The target is a bacterial DUF1232 domain-containing protein, possibly a single domain of it: MIFKKRRYPLPRFPHNVAREFKLYCEVLPDERVLEFIPEVSEVVAHFHELSEQHPLLDIERVDEIGRMCTELLQTYPNCKPAHKRMIVGAVRYFASTDDPMSETSFASGLDDDVRVLNHVAEELGRDDLYLEE

The starting design is an antibody Fv, each chain numbered sequentially: VH: EVQLQESGPSLVKPSQTLSLTCSVTGDSIDDGYWSWIRKFPGNKLEYMGYIRDKGRTRYHPSLKSRISITRDTSKNQHYLQLSSVTTEDTATYYCANGHLVYWGEGTLVTVSA VL: DIVLTQSPATLSVTPGDSVSLSCRASQSIGKVLHWYQQKSHESPRLLIKYANILASGIPSRFSGSGSGTDFTLSINSVETEDFGMYFCQQLYLIFNTFGGGTKLEIK

Predicted starting complex, target first:
């Protein structure tokens, strides 16, 4: 068997993104996952509030991530279990990034979130959703 | 069954502060989102803002300098304060849960000299 | 800000007619759009959530469709209790906005 070459592999250094992402992966009831949509909106709104005091925060990137999370969540009911758990994993990974200006986050401190989301989009065959790095 | 009821004055003078109370029964305001919405003459609705668990708030940008939403979880009430009102703030004010499934009856507030 | 434009502003119909109400968003909002009904002297009532999911307790003659920028609320065989205002609401990302409403009135 030839392994598929990935465009968006998950990094292991300096942080093990793959491990953290896998910890968030879970299959949940469809109705519970729809409730993630307003939580994504709250996370995005929180970043907008932070941007008033952090001019290097890329708010357009935050909006793109939020849109992608919301689109993935809307597809959730129609996905097979393997894809369902990845969508939950990616959205939870983004939601855990409530302080993008920590020591490990810089002006583009959402790079790991983009990597996780693009990884999931690739697994789902959704190259239409890819975010630019 | 969740029920919400607005209370407060129906007439407020320009430049004063509009203050309303939302009393909630059938659910605890400790959790979730609790919102204020207003309906202007002419049927235009405006989402004013919310308060959520741990007291965090979000406000409509046009109101951010004048609005305050607070809560008292021991009374199961949340409050709207809108300062420096003008006649353009005349509206029916509703409180609602964050998913806007449960709404209060609404209270008309007229801002007039 | 995301602007929601509802059309028509007023729709006059006879009970038993089937109708469609339009809501158009100024930018794509996926399916993150709700529909509300408000009758005279009543509070708004949630009808449809996330473009096409019927809210609890809402009669099946109501349905929603659409995605992206164009959304439709359909009422199959209007009943006398259905007359009133209809509003769409977007919850896409940063801040909720409502459409201007459509008045459904008896012909």
């Amino acid at each position: 068997m030839i392994f598929k070459k990935r465009r968006y592999p998950l990094p292991r250094f300096p942080h093990n993104v793959a491990r953290e992402f896998k910890l968030y992966c879970e299959v949940l009831p469809d109705e519970r996952v729809l409730e993630f949509i307003p939580e994504v909106s709250e996370v995005v709104a929180h970043f907008h509030e932070l941007s008033e005091q952090h001019p290097l925060l890329d708010i357009e990137r935050v909006d793109e991530i939020g849109r992608m999370c919301t689109e993935l969540l809307q597809t959730y009911p129609n996905c097979k279990p393997a894809h369902k758990r990845m969508i939950v994993g990616a959205v939870r990974y983004f939601a855990s990034t409530d302080d993008p200006m920590s020591e490990t986050s810089f002006a583009s401190g959402l790079d790991d979130d983009v990597r996780v989301l693009n990884h999931v989009a690739e697994e789902l065959g959704r190259d239409d959703l890819y975010l630019e790095e | 069954e969740v029920q919400l009821q607005e209370s407060g004055p129906s007439l407020v003078k320009p430049s004063q502060t509009l203050s309303l109370t939302c009393s909630v029964t059938g659910d605890s305001i400790d959790d979730g989102y609790w919102s204020w919405i207003r309906k202007f003459p002419g049927n235009k609705l405006e989402y004013m803002g919310y308060i959520r668990d741990k007291g965090r708030t979000r406000y409509h940008p046009s109101l951010k300098s004048r609005i305050s939403i607070t809560r008292d979880t021991s009374k199961n009430q949340h409050y709207l304060q809108l300062s420096s009102v003008t006649t353009e703030d005349t509206a029916t004010y509703y409180c609602a849960n964050g998913h806007l499934v449960y709404w209060g009856e609404g209270t008309l507030v007229t801002v007039s000299a | 800000d995301i602007v929601l434009t509802q059309s028509p502003a007023t729709l006059s119909v006879t009970p038993g007619d089937s109708v469609s109400l339009s809501c158009r968003a100024s930018q794509s909002i996926g399916k993150v759009l709700h529909w509300y009904q408000q009758k005279s002297h009543e509070s708004p009532r949630l009808l449809i959530k996330y473009a096409n999911i019927l809210a609890s307790g809402i009669p099946s003659r109501f349905s929603g469709s659409g995605s992206g920028t164009d959304f439709t609320l359909s009422i199959n065989s209007v009943e006398t209790e259905d007359f009133g205002m209809y509003f769409c609401q977007q919850l896409y990302l940063i801040f909720n906005t409502f459409g201007g409403g459509t008045k459904l009135e008896i012909k």

All structures and binding effects described here come from prediction, not laboratory measurement.

## Candidate 1

VH Y33W replaces a CDR-H1 tyrosine that only grazes target P38, E39 and E42. With this mutation, the binder is predicted to outbind the starting design, and it becomes the working design. The larger indole rests against all three residues and hydrogen-bonds to E39, apparently closing a gap the tyrosine leaves.

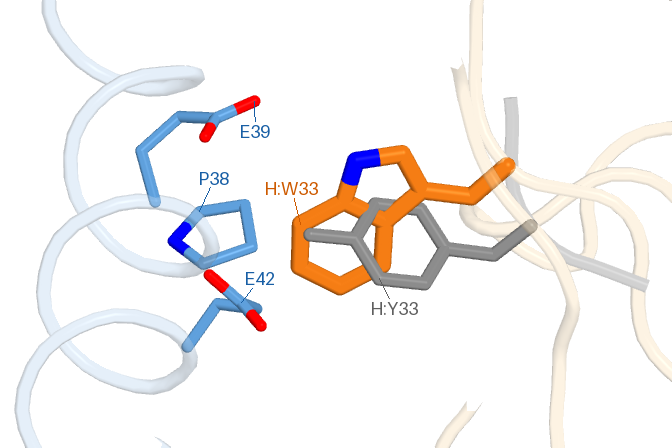
VH Y33W beside target P38, E39 and E42, with the old side chain gray, the new one orange and target residues blue. Throughout, dashed lines are the polar contacts of just the one model drawn; only those that persist from model to model count as bonds in the text.

## Candidate 2

VH W33Y/R56V removes that indole and an arginine salt-bridged to target E42. Owing to the pair, the modelled complex weakens sharply, and both are dropped. No reliable binding mode emerges. Losing packing and charge pairing together may explain it, though their shares are unknown.

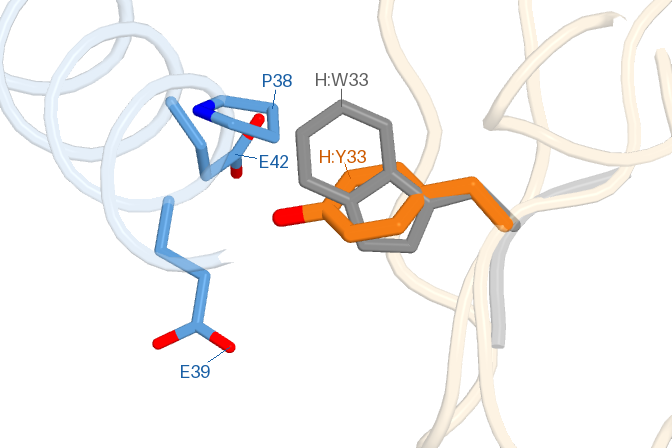
VH W33Y with target P38, E39 and E42.

## Candidate 3

VL K31D/Y92F changes a lysine with a backbone hydrogen bond to target Q74 and a tyrosine lying against target R67 and T70. The pair is predicted to impair binding and is not kept. VL F92 retains both contacts, D31 touches Q74 without the hydrogen bond, and VH K64 loses its salt bridge to target E52. Added negative charge may suit this acidic target poorly, but neither mutation is isolated.

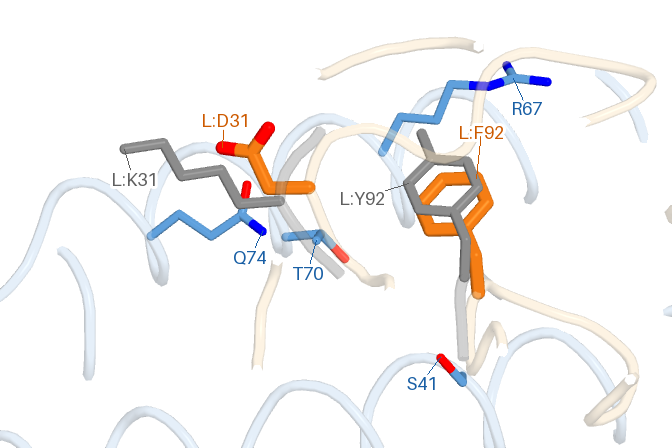
VL K31D/Y92F with target S41, R67, T70 and Q74.

## Candidate 4

VH R52Y replaces a CDR-H2 arginine that forms salt bridges with target E39 and E42. With tyrosine here, the binder is expected to fall far short of the working design. The prediction cannot place it with confidence, presumably because a neutral ring cannot compensate two neighboring carboxylates.

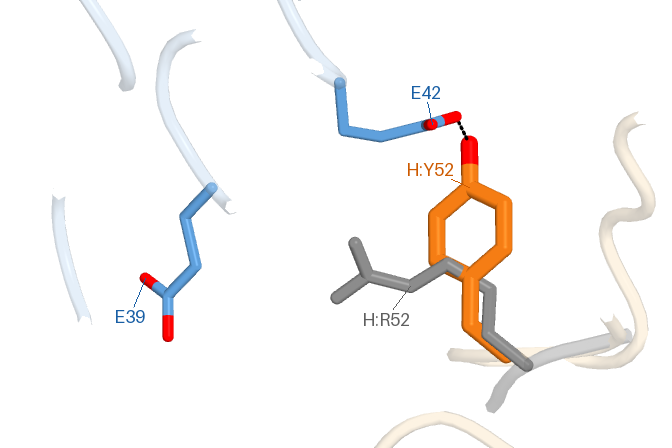
VH R52Y with target E39 and E42.

## Candidate 5

VL Y92L swaps out the CDR-L3 ring resting on target R67 and T70. The predicted complex weakens greatly as a result, so the tyrosine stays. The docking becomes uncertain, whereas phenylalanine preserved these contacts, which suggests the site needs a flat aromatic face.

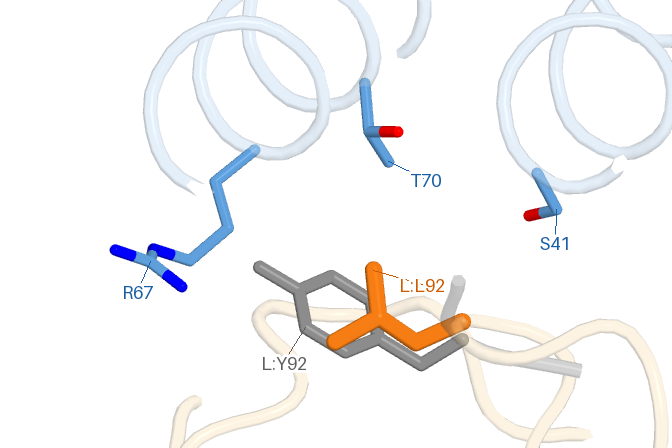
VL Y92L with target S41, R67 and T70.

## Candidate 6

VL V32Q/L93H alters a valine touching target I37 and a leucine that contacts target G66 and hydrogen-bonds through its backbone to S41. Together they impair predicted binding, and both are discarded. VL Q32 still meets I37, but H93 has no lasting contact, and the VL Y50 contact with I37 and VL K31 bond to Q74 disappear. The more polar pair may unsettle VL, despite new contacts at target E31 and E42.

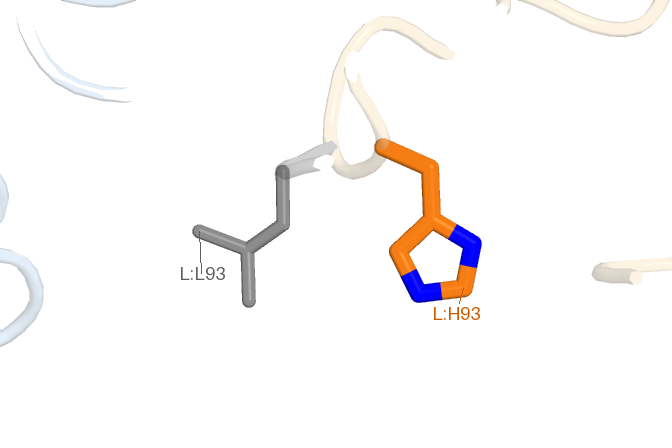
VL L93H, with the old binder overlaid on the new pose and no target residue close enough to draw.

## Candidate 7

VH R56H/R58I removes two arginines: both pair with target E42, and R58 also bridges to E49 and touches A45. Carrying these mutations, the binder is predicted to underperform the working design. VH I58 keeps the A45 contact, while H56 only brushes E42. The lost salt bridges are the likely cost.

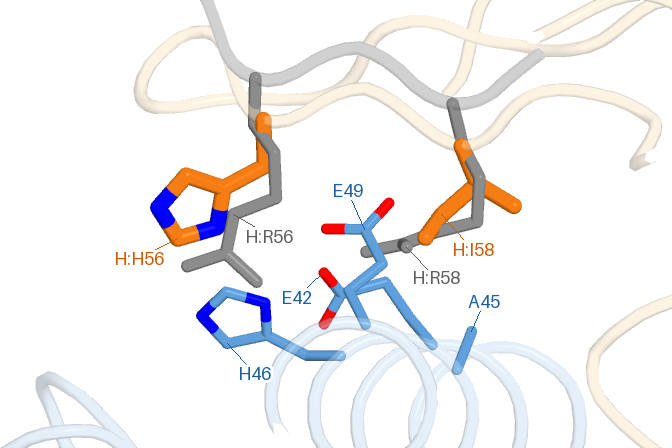
VH R56H/R58I with target E42, A45, H46 and E49.

## Candidate 8

VL I53N replaces a CDR-L2 isoleucine just within reach of target L34. Owing to this mutation, the computed complex weakens, and the isoleucine stays. The asparagine finds no consistent partner. A nonpolar neighbor may suit L34 better, though so faint a contact explains little.

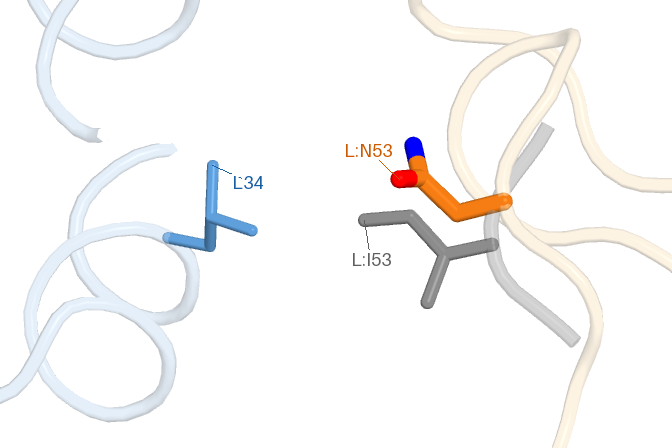
VL I53N with target L34.

## Candidate 9

VL L93R replaces the leucine touching target G66 and backbone-bonded to S41. It is expected to impair binding and is set aside. The arginine merely skims target S41 and D63, forming no salt bridge. VL Y92 takes over the S41 bond and VH R58 gains target H46, but VL I94 leaves target H48. In this setting, lost packing seems to outweigh the gains.

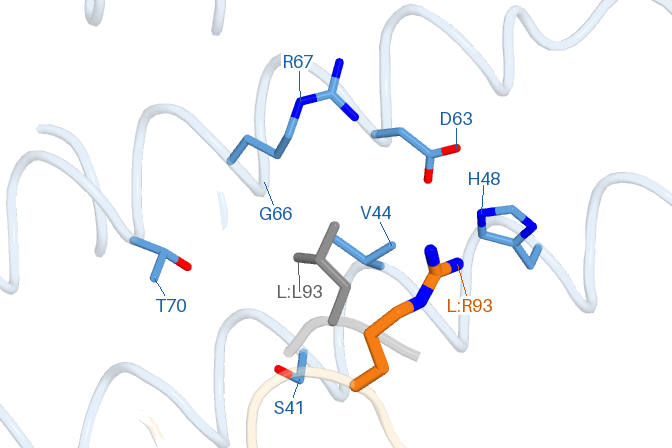
VL L93R with target residues including S41, D63 and G66.

## Candidate 10

VL I94F enlarges a side chain lying against target H48. With it, the binder is expected to track the working design closely, and it is not adopted. The ring keeps that contact, and VH R58 picks up target H46. The extra bulk appears tolerated but unrewarded.

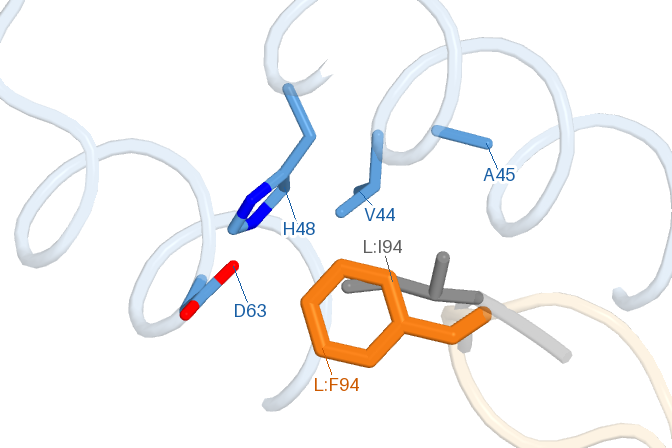
VL I94F with target V44, A45, H48 and D63.

## Candidate 11

VL Y50W/L91I changes a tyrosine that covers target L34 and I37 and hydrogen-bonds to the L34 backbone, plus a leucine backbone-bonded to target S41. Owing to the pair, the modelled complex weakens, so neither is retained. VL I91 keeps its bond, while W50 keeps the packing but loses the hydrogen bond. The missing hydroxyl is a plausible cause, although branching at VL 91 could contribute.

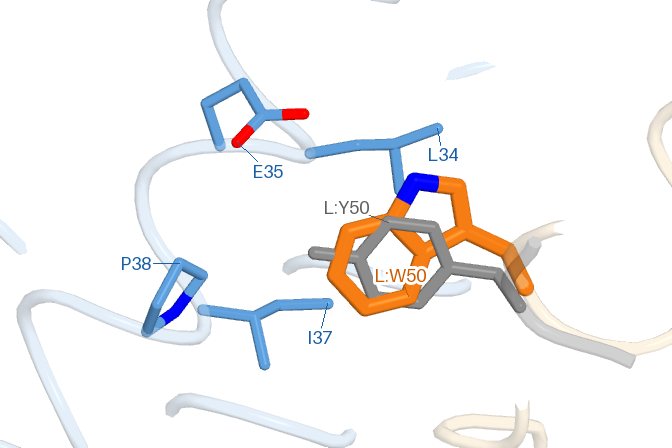
VL Y50W with target L34, E35, I37 and P38.

## Candidate 12

VL N96W replaces a CDR-L3 asparagine with no persistent target contact. It is predicted to improve binding and joins VH Y33W in the working design. The indole lies against target P38 and hydrogen-bonds to S41, while VH H99 also reaches P38 and VL L93 meets target V44. Aromatic rings pair well with proline, and this one seems to fill unused space.

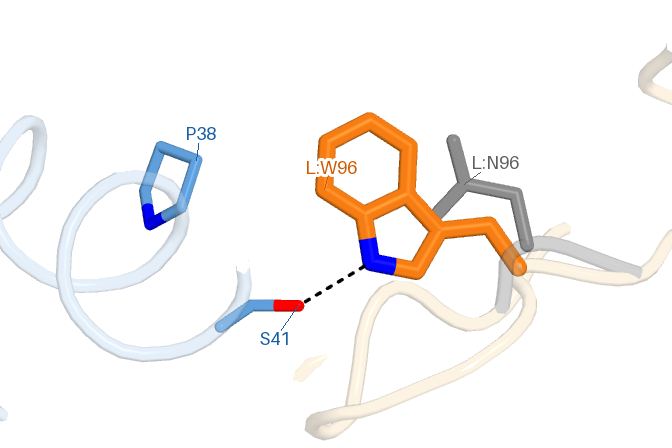
VL N96W with target P38 and S41.

## Candidate 13

VL G30K/I94V changes a glycine grazing target Q74 and an isoleucine now touching target V44, A45 and H48. With both included, the binder is predicted to underperform the working design. VL K30 only brushes target E71 and Q74, and V94 retains just H48. Reduced hydrophobic contact may be responsible, but the lysine cannot be excluded.

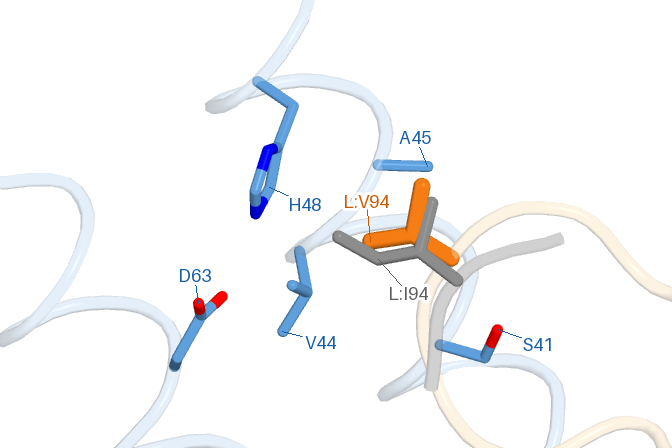
VL I94V with target residues including V44, A45 and H48.

## Candidate 14

VL L93G strips away a leucine that touches target V44 and G66 and is backbone-bonded to S41. The predicted complex weakens in consequence, and the mutation is dropped. Glycine hardly reaches S41, and VL W96 loses its bond there as VL Y92 gains one. Lost packing and a looser loop are likely reasons.

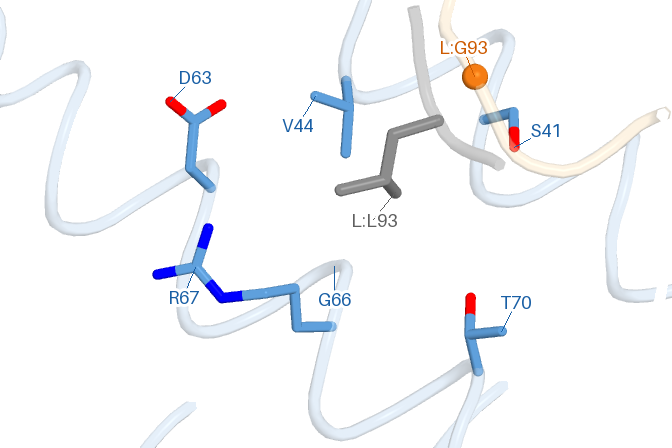
VL L93G with target residues including S41, V44 and G66.

## Candidate 15

VH G98L adds a side chain at a CDR-H3 position with no stable target contact. It makes no real difference to predicted binding and is not kept. The leucine finds no partner either. VH R58 gains a hydrogen bond to target S41 while VH W33 and VL W96 lose theirs to E39 and S41, so the contacts do not readily explain the tie.

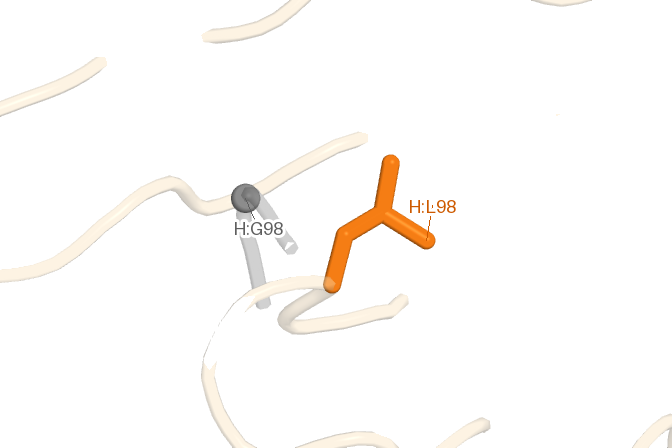
VH G98L, with the old binder overlaid on the new pose and no target residue near enough to show.

## Candidate 16

VL Y50V shrinks the tyrosine that covers target L34 and I37 and bonds to the L34 backbone. With valine here, the binder is expected to trail the working design. It touches target L34 and Q74 but loses I37 and the hydrogen bond. Tryptophan also lacked that bond, strengthening the case for the hydroxyl.

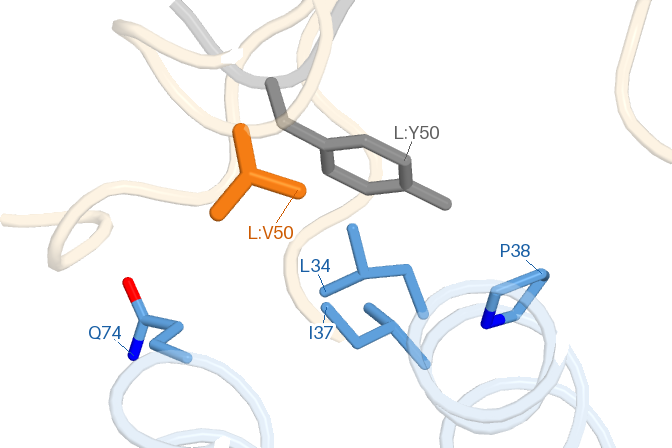
VL Y50V with target L34, I37, P38 and Q74.

## Candidate 17

VL Y92F/L93R changes the tyrosine on target R67 and T70 and the leucine contacting target S41, V44 and G66. Owing to the pair, the modelled complex strengthens, and both enter the working design. The binder shifts: VL F92 keeps T70 and R93 only skims S41, while VH H99 hydrogen-bonds to target E39 and VL K49 forms a salt bridge with target E31. VH W33 loses its P38 contact and E39 bond, and VL K31 its Q74 bond.

Both mutations appeared in candidates predicted to be weaker before VL W96 was present. The gain plausibly comes from the new pose and cannot be assigned to either alone.

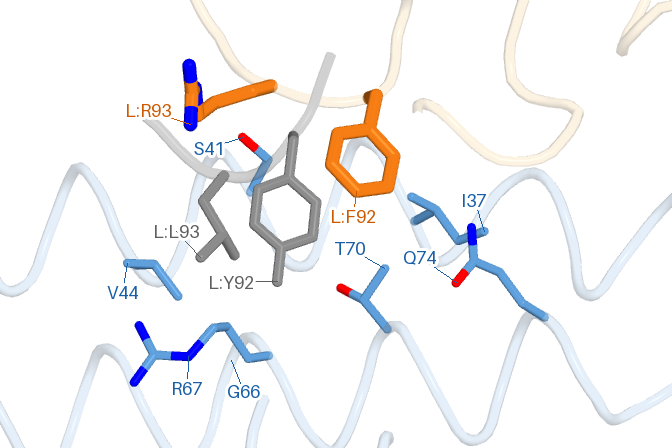
VL Y92F/L93R with target residues including S41, V44, G66, R67 and T70.

## What the predictions favor

The best design carries VH Y33W and VL Y92F/L93R/N96W. It has a confidently modelled interface and is predicted to bind far better than the start: VH: EVQLQESGPSLVKPSQTLSLTCSVTGDSIDDGWWSWIRKFPGNKLEYMGYIRDKGRTRYHPSLKSRISITRDTSKNQHYLQLSSVTTEDTATYYCANGHLVYWGEGTLVTVSA VL: DIVLTQSPATLSVTPGDSVSLSCRASQSIGKVLHWYQQKSHESPRLLIKYANILASGIPSRFSGSGSGTDFTLSINSVETEDFGMYFCQQLFRIFWTFGGGTKLEIK

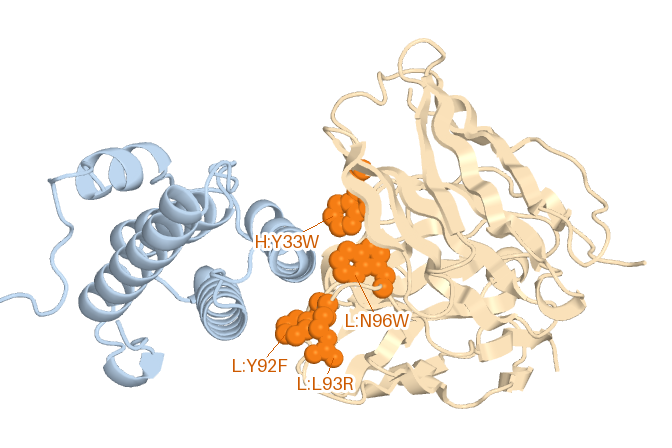
The final complex, with the target pale blue, the binder pale orange and side chains that differ from the start as orange spheres.

The predictions favor positive charge against the target's acidic helical face. VH R52, R56 and R58 pair with target E39, E42 and E49, supported by hydrogen bonds from VH Y50 and H99, while VL K49 meets target E31.

They also favor aromatic rings: VH W33 against target E39 and E42, VL W96 on P38, VL F92 on T70, and VL Y50 beside L34. Nonpolar side chains appear to suit VL 32, by target I37, and VL 53, with at least isoleucine's bulk at VL 94. The preference at VL 93 depends on its surroundings.

Avoid removing the CDR-H2 arginines, losing the ring at VL 92 or replacing VL Y50. Added bulk or charge that finds no new partner shows no predicted benefit on its own.